# Reading a nanobody interface on a transposase

The target, a transposase sequence from Lactobacillaceae: MKYDDKLIEEIKKRFTKKKNTLYWVRIAYQRYSKQLNVFFEYAKIGTATHSEQIGRYVESEKERMPELAKRVKTETNVSVELDDFE

The starting binder, a nanobody of 125 residues: QVQLVETGGGLVQPGGSLRLSCTASGFTLGYHTMNWVRQAPGKGLEWLSGILGFGDDAYYADSVKGRFTISRDNAKNTLYLQMNSLQPDDTAVYFCAKERHGGGPSAPLSAFGIWGQGTQVTVSS

Predicted complex (target, then binder):
Amino acid sequence: MKYDDKLIEEIKKRFTKKKNTLYWVRIAYQRYSKQLNVFFEYAKIGTATHSEQIGRYVESEKERMPELAKRVKTETNVSVELDDFE
Amino acid sequence: QVQLVETGGGLVQPGGSLRLSCTASGFTLGYHTMNWVRQAPGKGLEWLSGILGFGDDAYYADSVKGRFTISRDNAKNTLYLQMNSLQPDDTAVYFCAKERHGGGPSAPLSAFGIWGQGTQVTVSS
């Protein structure tokens, strides 16, 4: 998908692999607004998480997000967490 | 409805090994960062290890790095902690835990909203 490719590009730009720093992507379902918000997040171990929204999907795409998460890991090596999906 | 249940604790001699299991019900374990935490007698909670969703990147406290391995089997909705080279100082109740709202494996323990009942590990001669 064209938007998926753009999301992956944005992850690659931000994944700087700094020492002692954890990186992940969080896809959060917001039930009230019916949106799937995608955040690039990172933290040094034991410190507060930094978060930047890098994308958004509509609710109708919810069922395919596990497949997108696998693709993100494969193409960027960044792990993905799905939040509030259940 | 959401539940975590730890099993696999027991009595083991110094230098021994144990594998703990944590079975989740009511949610898909592989979507989330999952953690192992322990509490030794008379002490506070100590975060040990975390595993991220999709991709299974694993992280460890310095005290267990090299000895403990976190893993999961998503088909069985089960988290594992393989513990090797156990010593008396590893004696504790071991819990699996999930953050209530996400936040990765380095989140403060106060952010963990879903816990199992714990399983006792005793390392003694």
């Amino acid at each position: 998908m064209k938007y998926d490719d753009k999301l992956i590009e944005e992850i690659k730009k931000r994944f700087t692999k700094k020492k002692n720093t954890l990186y992940w992507v969080r896809i959060a379902y917001q039930r009230y607004s019916k949106q799937l918000n995608v955040f690039f997040e990172y933290a040094k171990i034991g410190t507060a998480t930094h978060s930047e929204q890098i994308g958004r999907y509509v609710e109708s795409e919810k069922e395919r997000m596990p497949e997108l998460a696998k693709r993100v890991k494969t193409e960027t090596n960044v792990s993905v967490e799905l939040d509030d999906f259940e | 409805q959401v539940q975590l249940v730890e099993t696999g604790g027991g009595l083991v001699q110094p230098g021994g090994s144990l594998r703990l299991s944590c079975t989740a019900s009511g949610f898909t374990l592989g979507y989330h960062t999952m953690n192992w935490v322990r509490q030794a007698p008379g002490k506070g909670l100590e975060w040990l290890s975390g595993i991220l969703g999709f991709g299974d990147d694993a992280y460890y406290a310095d005290s267990v790095k090299g000895r403990f391995t976190i893993s999961r089997d998503n088909a069985k909705n089960t988290l594992y902690l393989q513990m090797n080279s156990l010593q008396p100082d590893d004696t504790a109740v071991y819990f699996c835990a999930k953050e209530r709202h996400g936040g990765g494996p380095s989140a403060p323990l106060s952010a963990f909203g879903i816990w199992g009942q714990g399983t006792q590990v005793t390392v003694s001669s």

The site combines target strands (L22 to R26, A43, V80 to D83), a helical stretch (P66 to K73) and nearby loops. In the binder's CDR1, T28, Y31, H32 and T33 meet the target's C-terminal segment. In CDR2, F54 lies between the target's helix and strand, D57 forms a salt bridge with target K73, and Y59 rests on target L22, as does P105 of CDR3.

All structures and outcomes here are computed, and none has been measured. Numbering is sequential along each chain, and residues belong to the binder unless marked as the target's. Each design is compared with the template, the best design so far.

## CDR3 and the neighbouring loops

What is your best estimate: does S106A strengthen, weaken or preserve binding?

Prediction: It strengthens binding, by this estimate. S106 only grazes target A43, K44 and T47, whereas alanine settles against target I45. Shedding the hydroxyl probably suits this nonpolar neighbour. S106A enters the template.

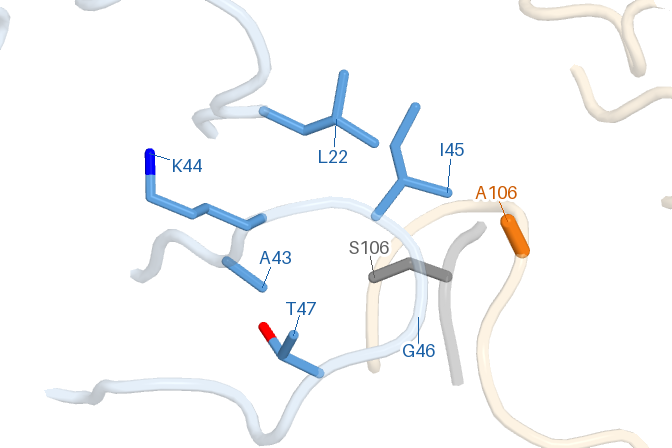
S106A near target A43, K44, I45 and T47, with the old side chain gray, the new one orange and target residues blue. In every panel, a dashed line is a polar contact in that particular model; some don't hold up in repeat predictions, and the text doesn't count them.

Does L29F/G104S/P108G improve binding?

Prediction: No, it makes modelled binding far worse. In the template, L29 and P108 have no lasting target contact, and G104 just brushes target W24. The variant cannot be placed reliably. Altered loop shape is plausible, but we cannot blame any single substitution.

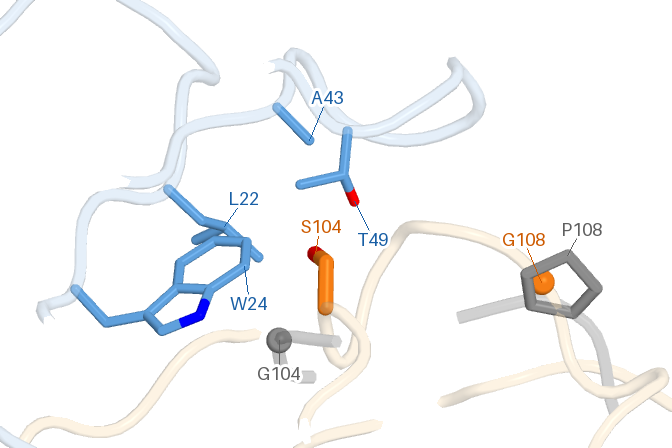
G104S and P108G, with target L22, W24, A43 and T49.

Would you keep F27S/G55A/P105A or drop it?

Prediction: Drop it; expected binding suffers badly. Beforehand, P105 leans on target L22, while F27 skims target E86 and G55 skims target K73 and S79. Afterwards, no dependable pose emerges. Losing the proline's packing and rigidity may matter, although the three effects cannot be separated.

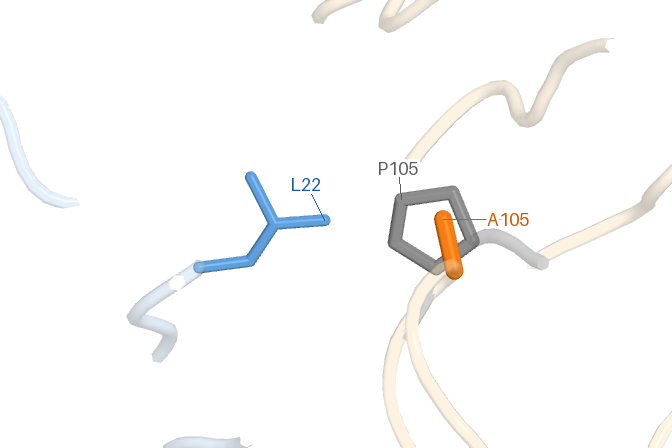
P105A beside target L22.

How would you characterise the effect of G104L?

Prediction: Unfavourable; computed binding suffers. Glycine makes only glancing contact with target W24, and the leucine variant has no trustworthy pose. This part of CDR3 may lack room for a bulky, branched side chain.

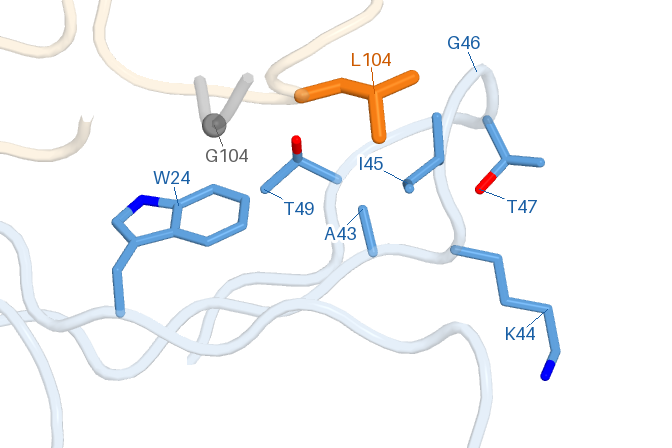
G104L laid onto the template's pose, near target W24, A43 and T49.

Would the nanobody bind better or worse after F27Y/H101S/G104S?

Prediction: Better. H101 has no steady partner, but S101 hydrogen-bonds to target D83 and D84. S104 turns a light touch on target W24 into packing and hydrogen-bonds to target T49. Y27, like F27, hardly reaches target E86. Elsewhere, the backbones of G53 and A106 gain bonds to target E81 and G46 respectively, while P105 leaves target L22.

Small hydroxyl groups seem to suit these polar partners, though credit belongs to the set, and all three carry forward. Notice that G104S has now appeared in both a losing and a winning combination.

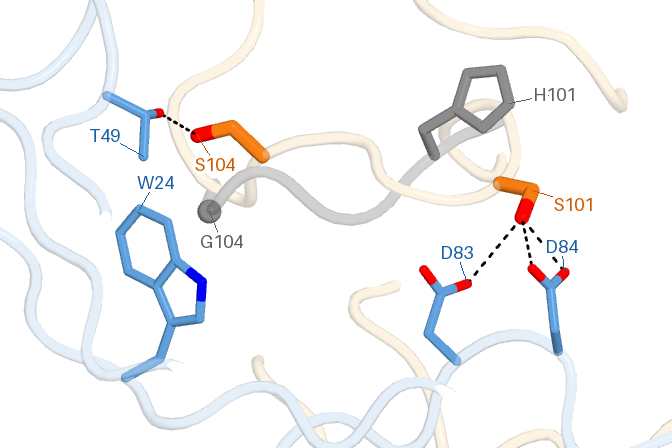
G104S and H101S, with target W24, T49, D83 and D84.

## Ring side chains across the interface

Is F54P a neutral change as far as binding goes?

Prediction: No, it is expected to be severely detrimental. F54 nestles among target P66, A69, K70, V80 and L82, and its backbone bonds to target S79 and V80. The proline variant finds no reliable pose. Proline removes both the aromatic ring and the backbone NH, so packing and hydrogen bonding probably suffer together.

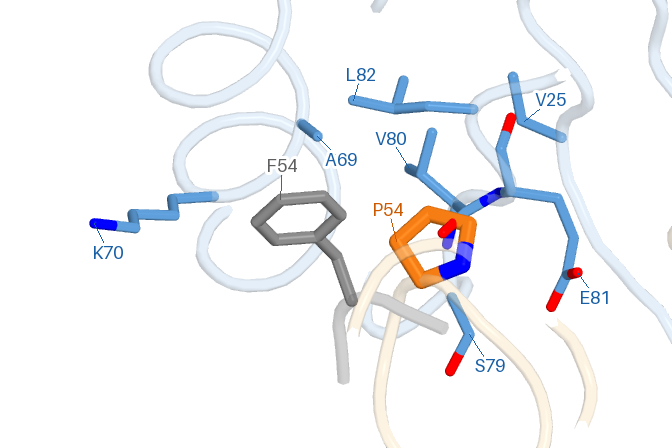
F54P laid onto the template's pose, among target A69, K70, S79, V80 and L82.

Would you estimate that Y27E strengthens, weakens or preserves binding?

Prediction: It weakens binding, by this estimate. Both residues merely graze target E86, but glutamate brings negative charge toward an acidic tail, so repulsion is plausible. Hydrogen bonds also disappear between S101 and target D83 and D84, and between the F54 backbone and target S79.

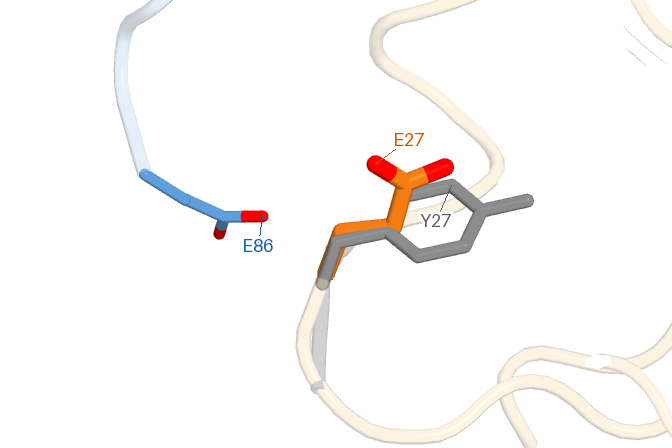
Y27E beside target E86.

Does P105W improve binding?

Prediction: No, modelled binding becomes much worse. In this template, P105 sits against target W24 and E81. With tryptophan, the binder's position is uncertain. The large ring may not fit, and the loop may need proline's constraint.

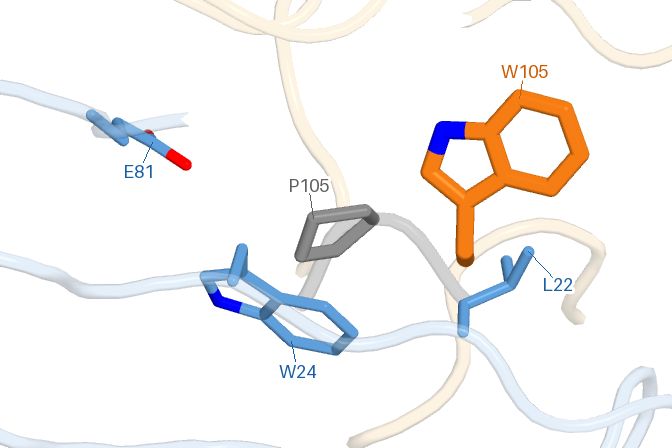
P105W with target L22, W24 and E81.

Would you keep the Y59E variant or drop it?

Prediction: Drop it; computed binding falls sharply. Y59 covers target L22 and I45, and the variant yields no convincing pose. These hydrocarbon side chains probably offer a carboxylate nothing in exchange for the water it would lose.

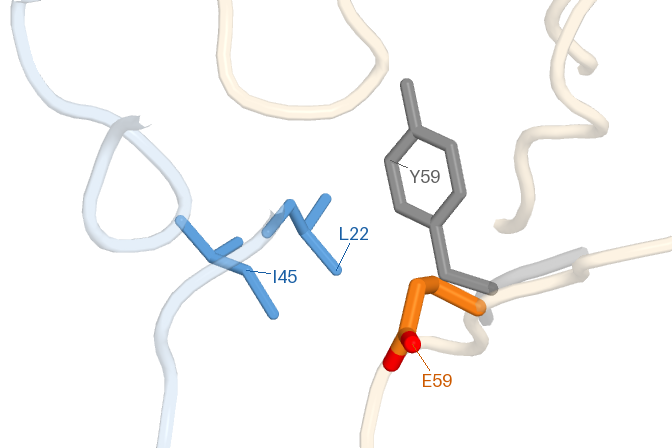
Y59E beside target L22 and I45.

## The base of CDR3

How would you characterise the effect of F112L?

Prediction: Strongly favourable; expected binding improves greatly. Neither residue holds a contact with the target. Elsewhere, the G103 backbone gains a hydrogen bond to target R26, while S101 loses its bond to target D83 and S104 its packing on target W24. These contacts do not explain so large a gain, which may reflect how the loop is supported. F112L joins the template.

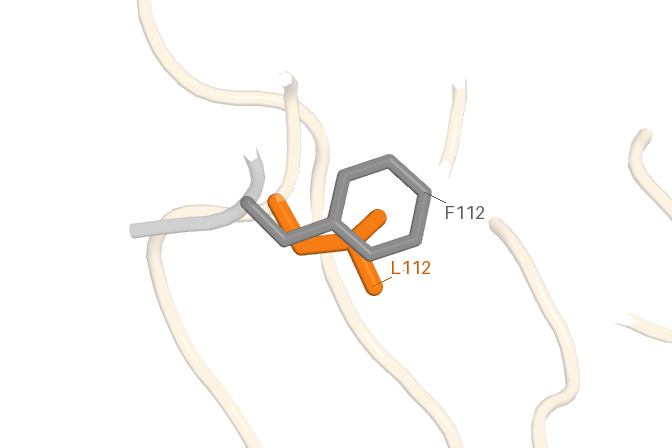
F112L, with no target residue close enough to draw.

Would the nanobody bind better or worse after E99N?

Prediction: Better. E99 forms a salt bridge with target R26 but also lies near the like charge of target E81. Neutral asparagine has no persistent target contact. Relief from repulsion apparently outweighs the lost bridge, a reminder to judge a charge by all its neighbours. E99N is carried forward.

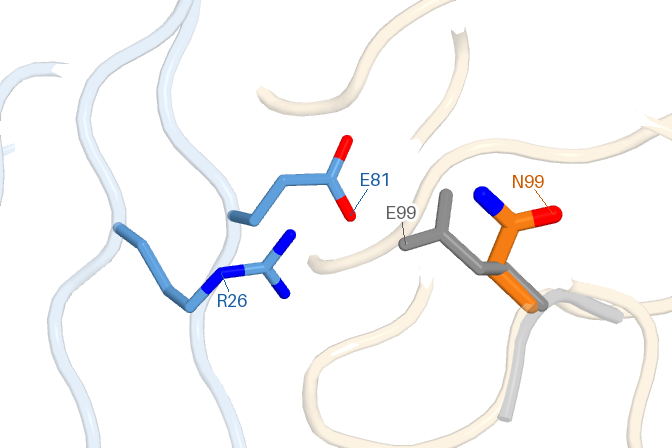
E99N with target R26 and E81.

## Along the target's C-terminal segment

Is Y31W/G102A/A106L neutral for binding?

Prediction: No, it is highly detrimental in the model. W31 retains the tyrosine's contacts with target P66, L82 and E86 and adds target F85. However, A102 lacks glycine's backbone bond to target D83, and S101 stops packing there. L106 moves onto target L22, giving up alanine's packing on target A43 and backbone bond with target G46. Crowding in CDR3 is plausible, but no substitution is tested alone.

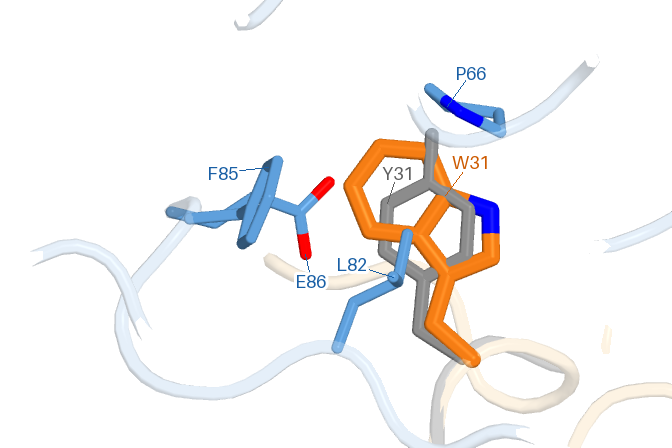
Y31W among target P66, L82, F85 and E86.

By your estimate, does Y31N strengthen, weaken or preserve binding?

Prediction: It weakens computed binding greatly. Asparagine keeps the backbone bond and packing with target L82 and hydrogen-bonds to target E86, which Y27 now also leans on. Gone is the ring's packing against target P66 and E86. The new polar contact seems a poor trade for that broad surface.

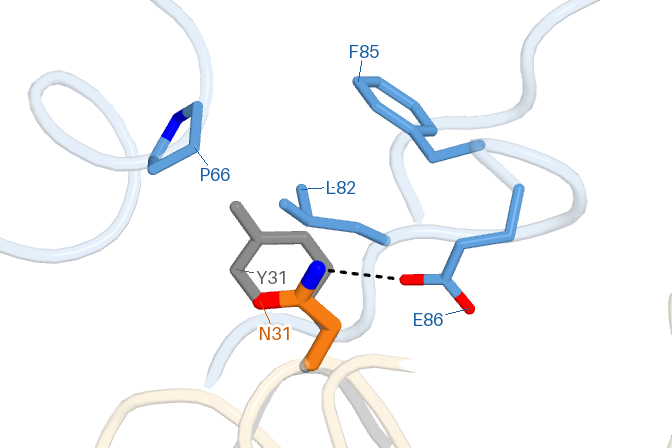
Y31N with target P66, L82, F85 and E86.

Does S101Y improve binding?

Prediction: No, expected binding is far worse. Serine fits against target D83 and bonds to target D84; tyrosine holds neither. Hydrogen bonds from G53, G103 and S104 to target S79, R26 and T49, respectively, also vanish. Although S104 gains packing on target W24 and P105 on target L22, the larger residue appears to disrupt a polar network.

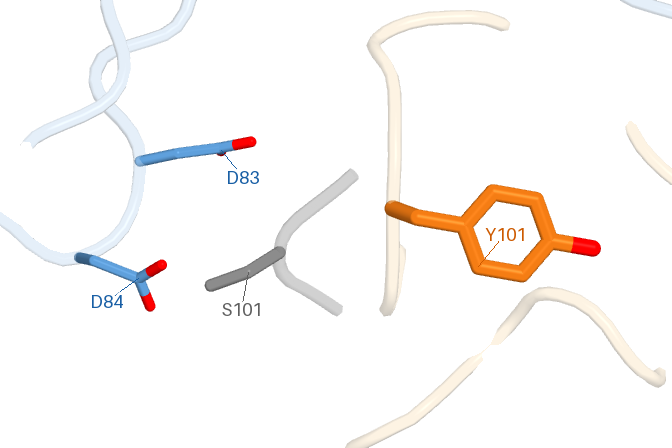
S101Y beside target D83 and D84.

## The CDR2 side of the interface

Would you keep T28N/L52Y/Y59H or drop it?

Prediction: Drop it; modelled binding suffers heavily. N28 keeps threonine's backbone bond to target E86 but loses the side-chain bond. Y52 retains target S79 and adds target W24, while H59 retains target L22 but releases target I45.

Elsewhere, Y27 and H32 gain contact with target E86 as Y31 loses it, S104 gains packing on target W24, and G53 loses its bond to target S79. With so much rearranged, the cause stays unresolved.

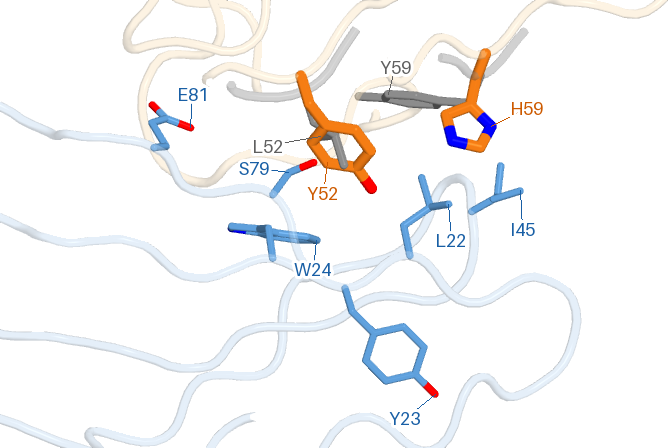
L52Y and Y59H, with target L22, W24, I45 and S79.

How would you characterise the effect of Y59D?

Prediction: Very unfavourable; computed binding drops steeply. Tyrosine's packing on target L22 and I45 gives way to a complex that cannot be modelled with confidence. As with glutamate, a negative charge seems ill suited to this hydrophobic patch.

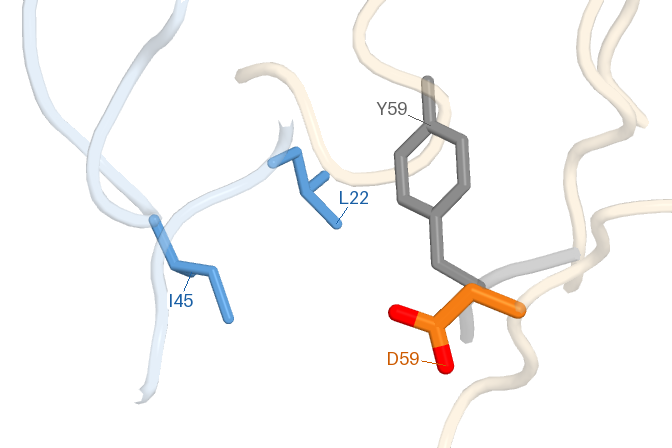
Y59D beside target L22 and I45.

Would the nanobody bind better or worse after G55I?

Prediction: Worse, apparently. Glycine scarcely meets target K73 and S79, whereas isoleucine presses against target K70 and K73. H32 gains contacts with target E81 and D83, and D57 with target S79. Yet G53 loses its backbone bonds to target S79 and V80, and F54 its packing on target V80. The added bulk may lever CDR2 away from the strand.

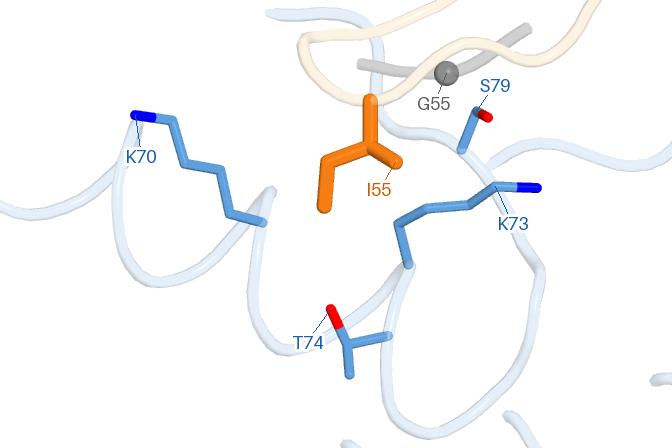
G55I near target K70, K73, T74 and S79.

Is Y59I a neutral change as far as binding goes?

Prediction: Yes, roughly neutral. Isoleucine covers target L22 and I45 as tyrosine does. L52 gains packing on target L22, and S104 and A106 on target W24, while G53 loses its bond to target S79. Nonpolar coverage thus seems to matter more here than aromaticity. The template keeps Y59.

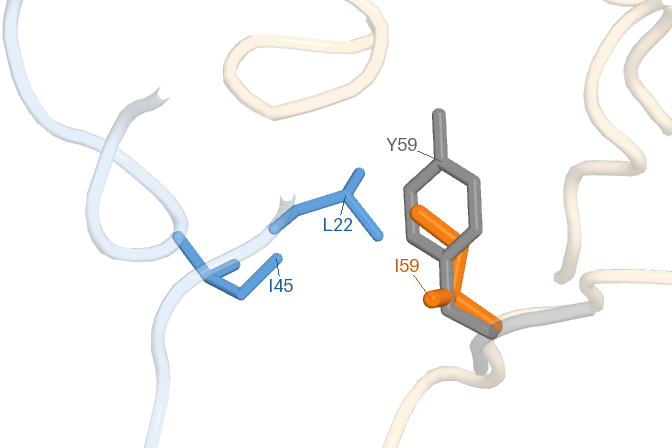
Y59I beside target L22 and I45.

## The whole interface

The best design of the series carries F27Y/E99N/H101S/G104S/S106A/F112L. It is predicted to bind far better than the starting design, and its interface is modelled with confidence.

Its sequence: QVQLVETGGGLVQPGGSLRLSCTASGYTLGYHTMNWVRQAPGKGLEWLSGILGFGDDAYYADSVKGRFTISRDNAKNTLYLQMNSLQPDDTAVYFCAKNRSGGSPAAPLSALGIWGQGTQVTVSS

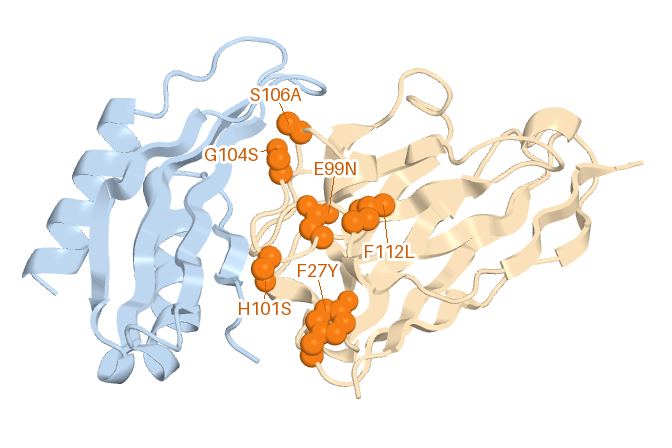
The final complex, with the target pale blue, the binder pale orange and side chains that differ from the start as orange spheres.

So what does this target want? The predictions favour aromatic rings at binder positions 31 and 54, both against target P66 and L82, and tyrosine or isoleucine at 59 across target L22 and I45. Polar contacts surround them: T28 with target E86, T33 with target E81, D57 with target K73, and the G53 backbone along target S79 to E81.

In CDR3, they favour a compact run of serine, glycine, glycine, serine, proline and alanine at 101 to 106, which reaches target D83, D84, R26, T49, W24 and G46. At the loop's base, they prefer neutral asparagine at 99 and leucine at 112, although neither has a steady hold on the target.

They argue against acidic residues at 27, 59 and 99, against proline at 54 or asparagine at 31, and against bulky side chains at 55, 101, 104 and 105. Extra packing is a poor bargain in these models when it comes with the loss of several existing hydrogen bonds.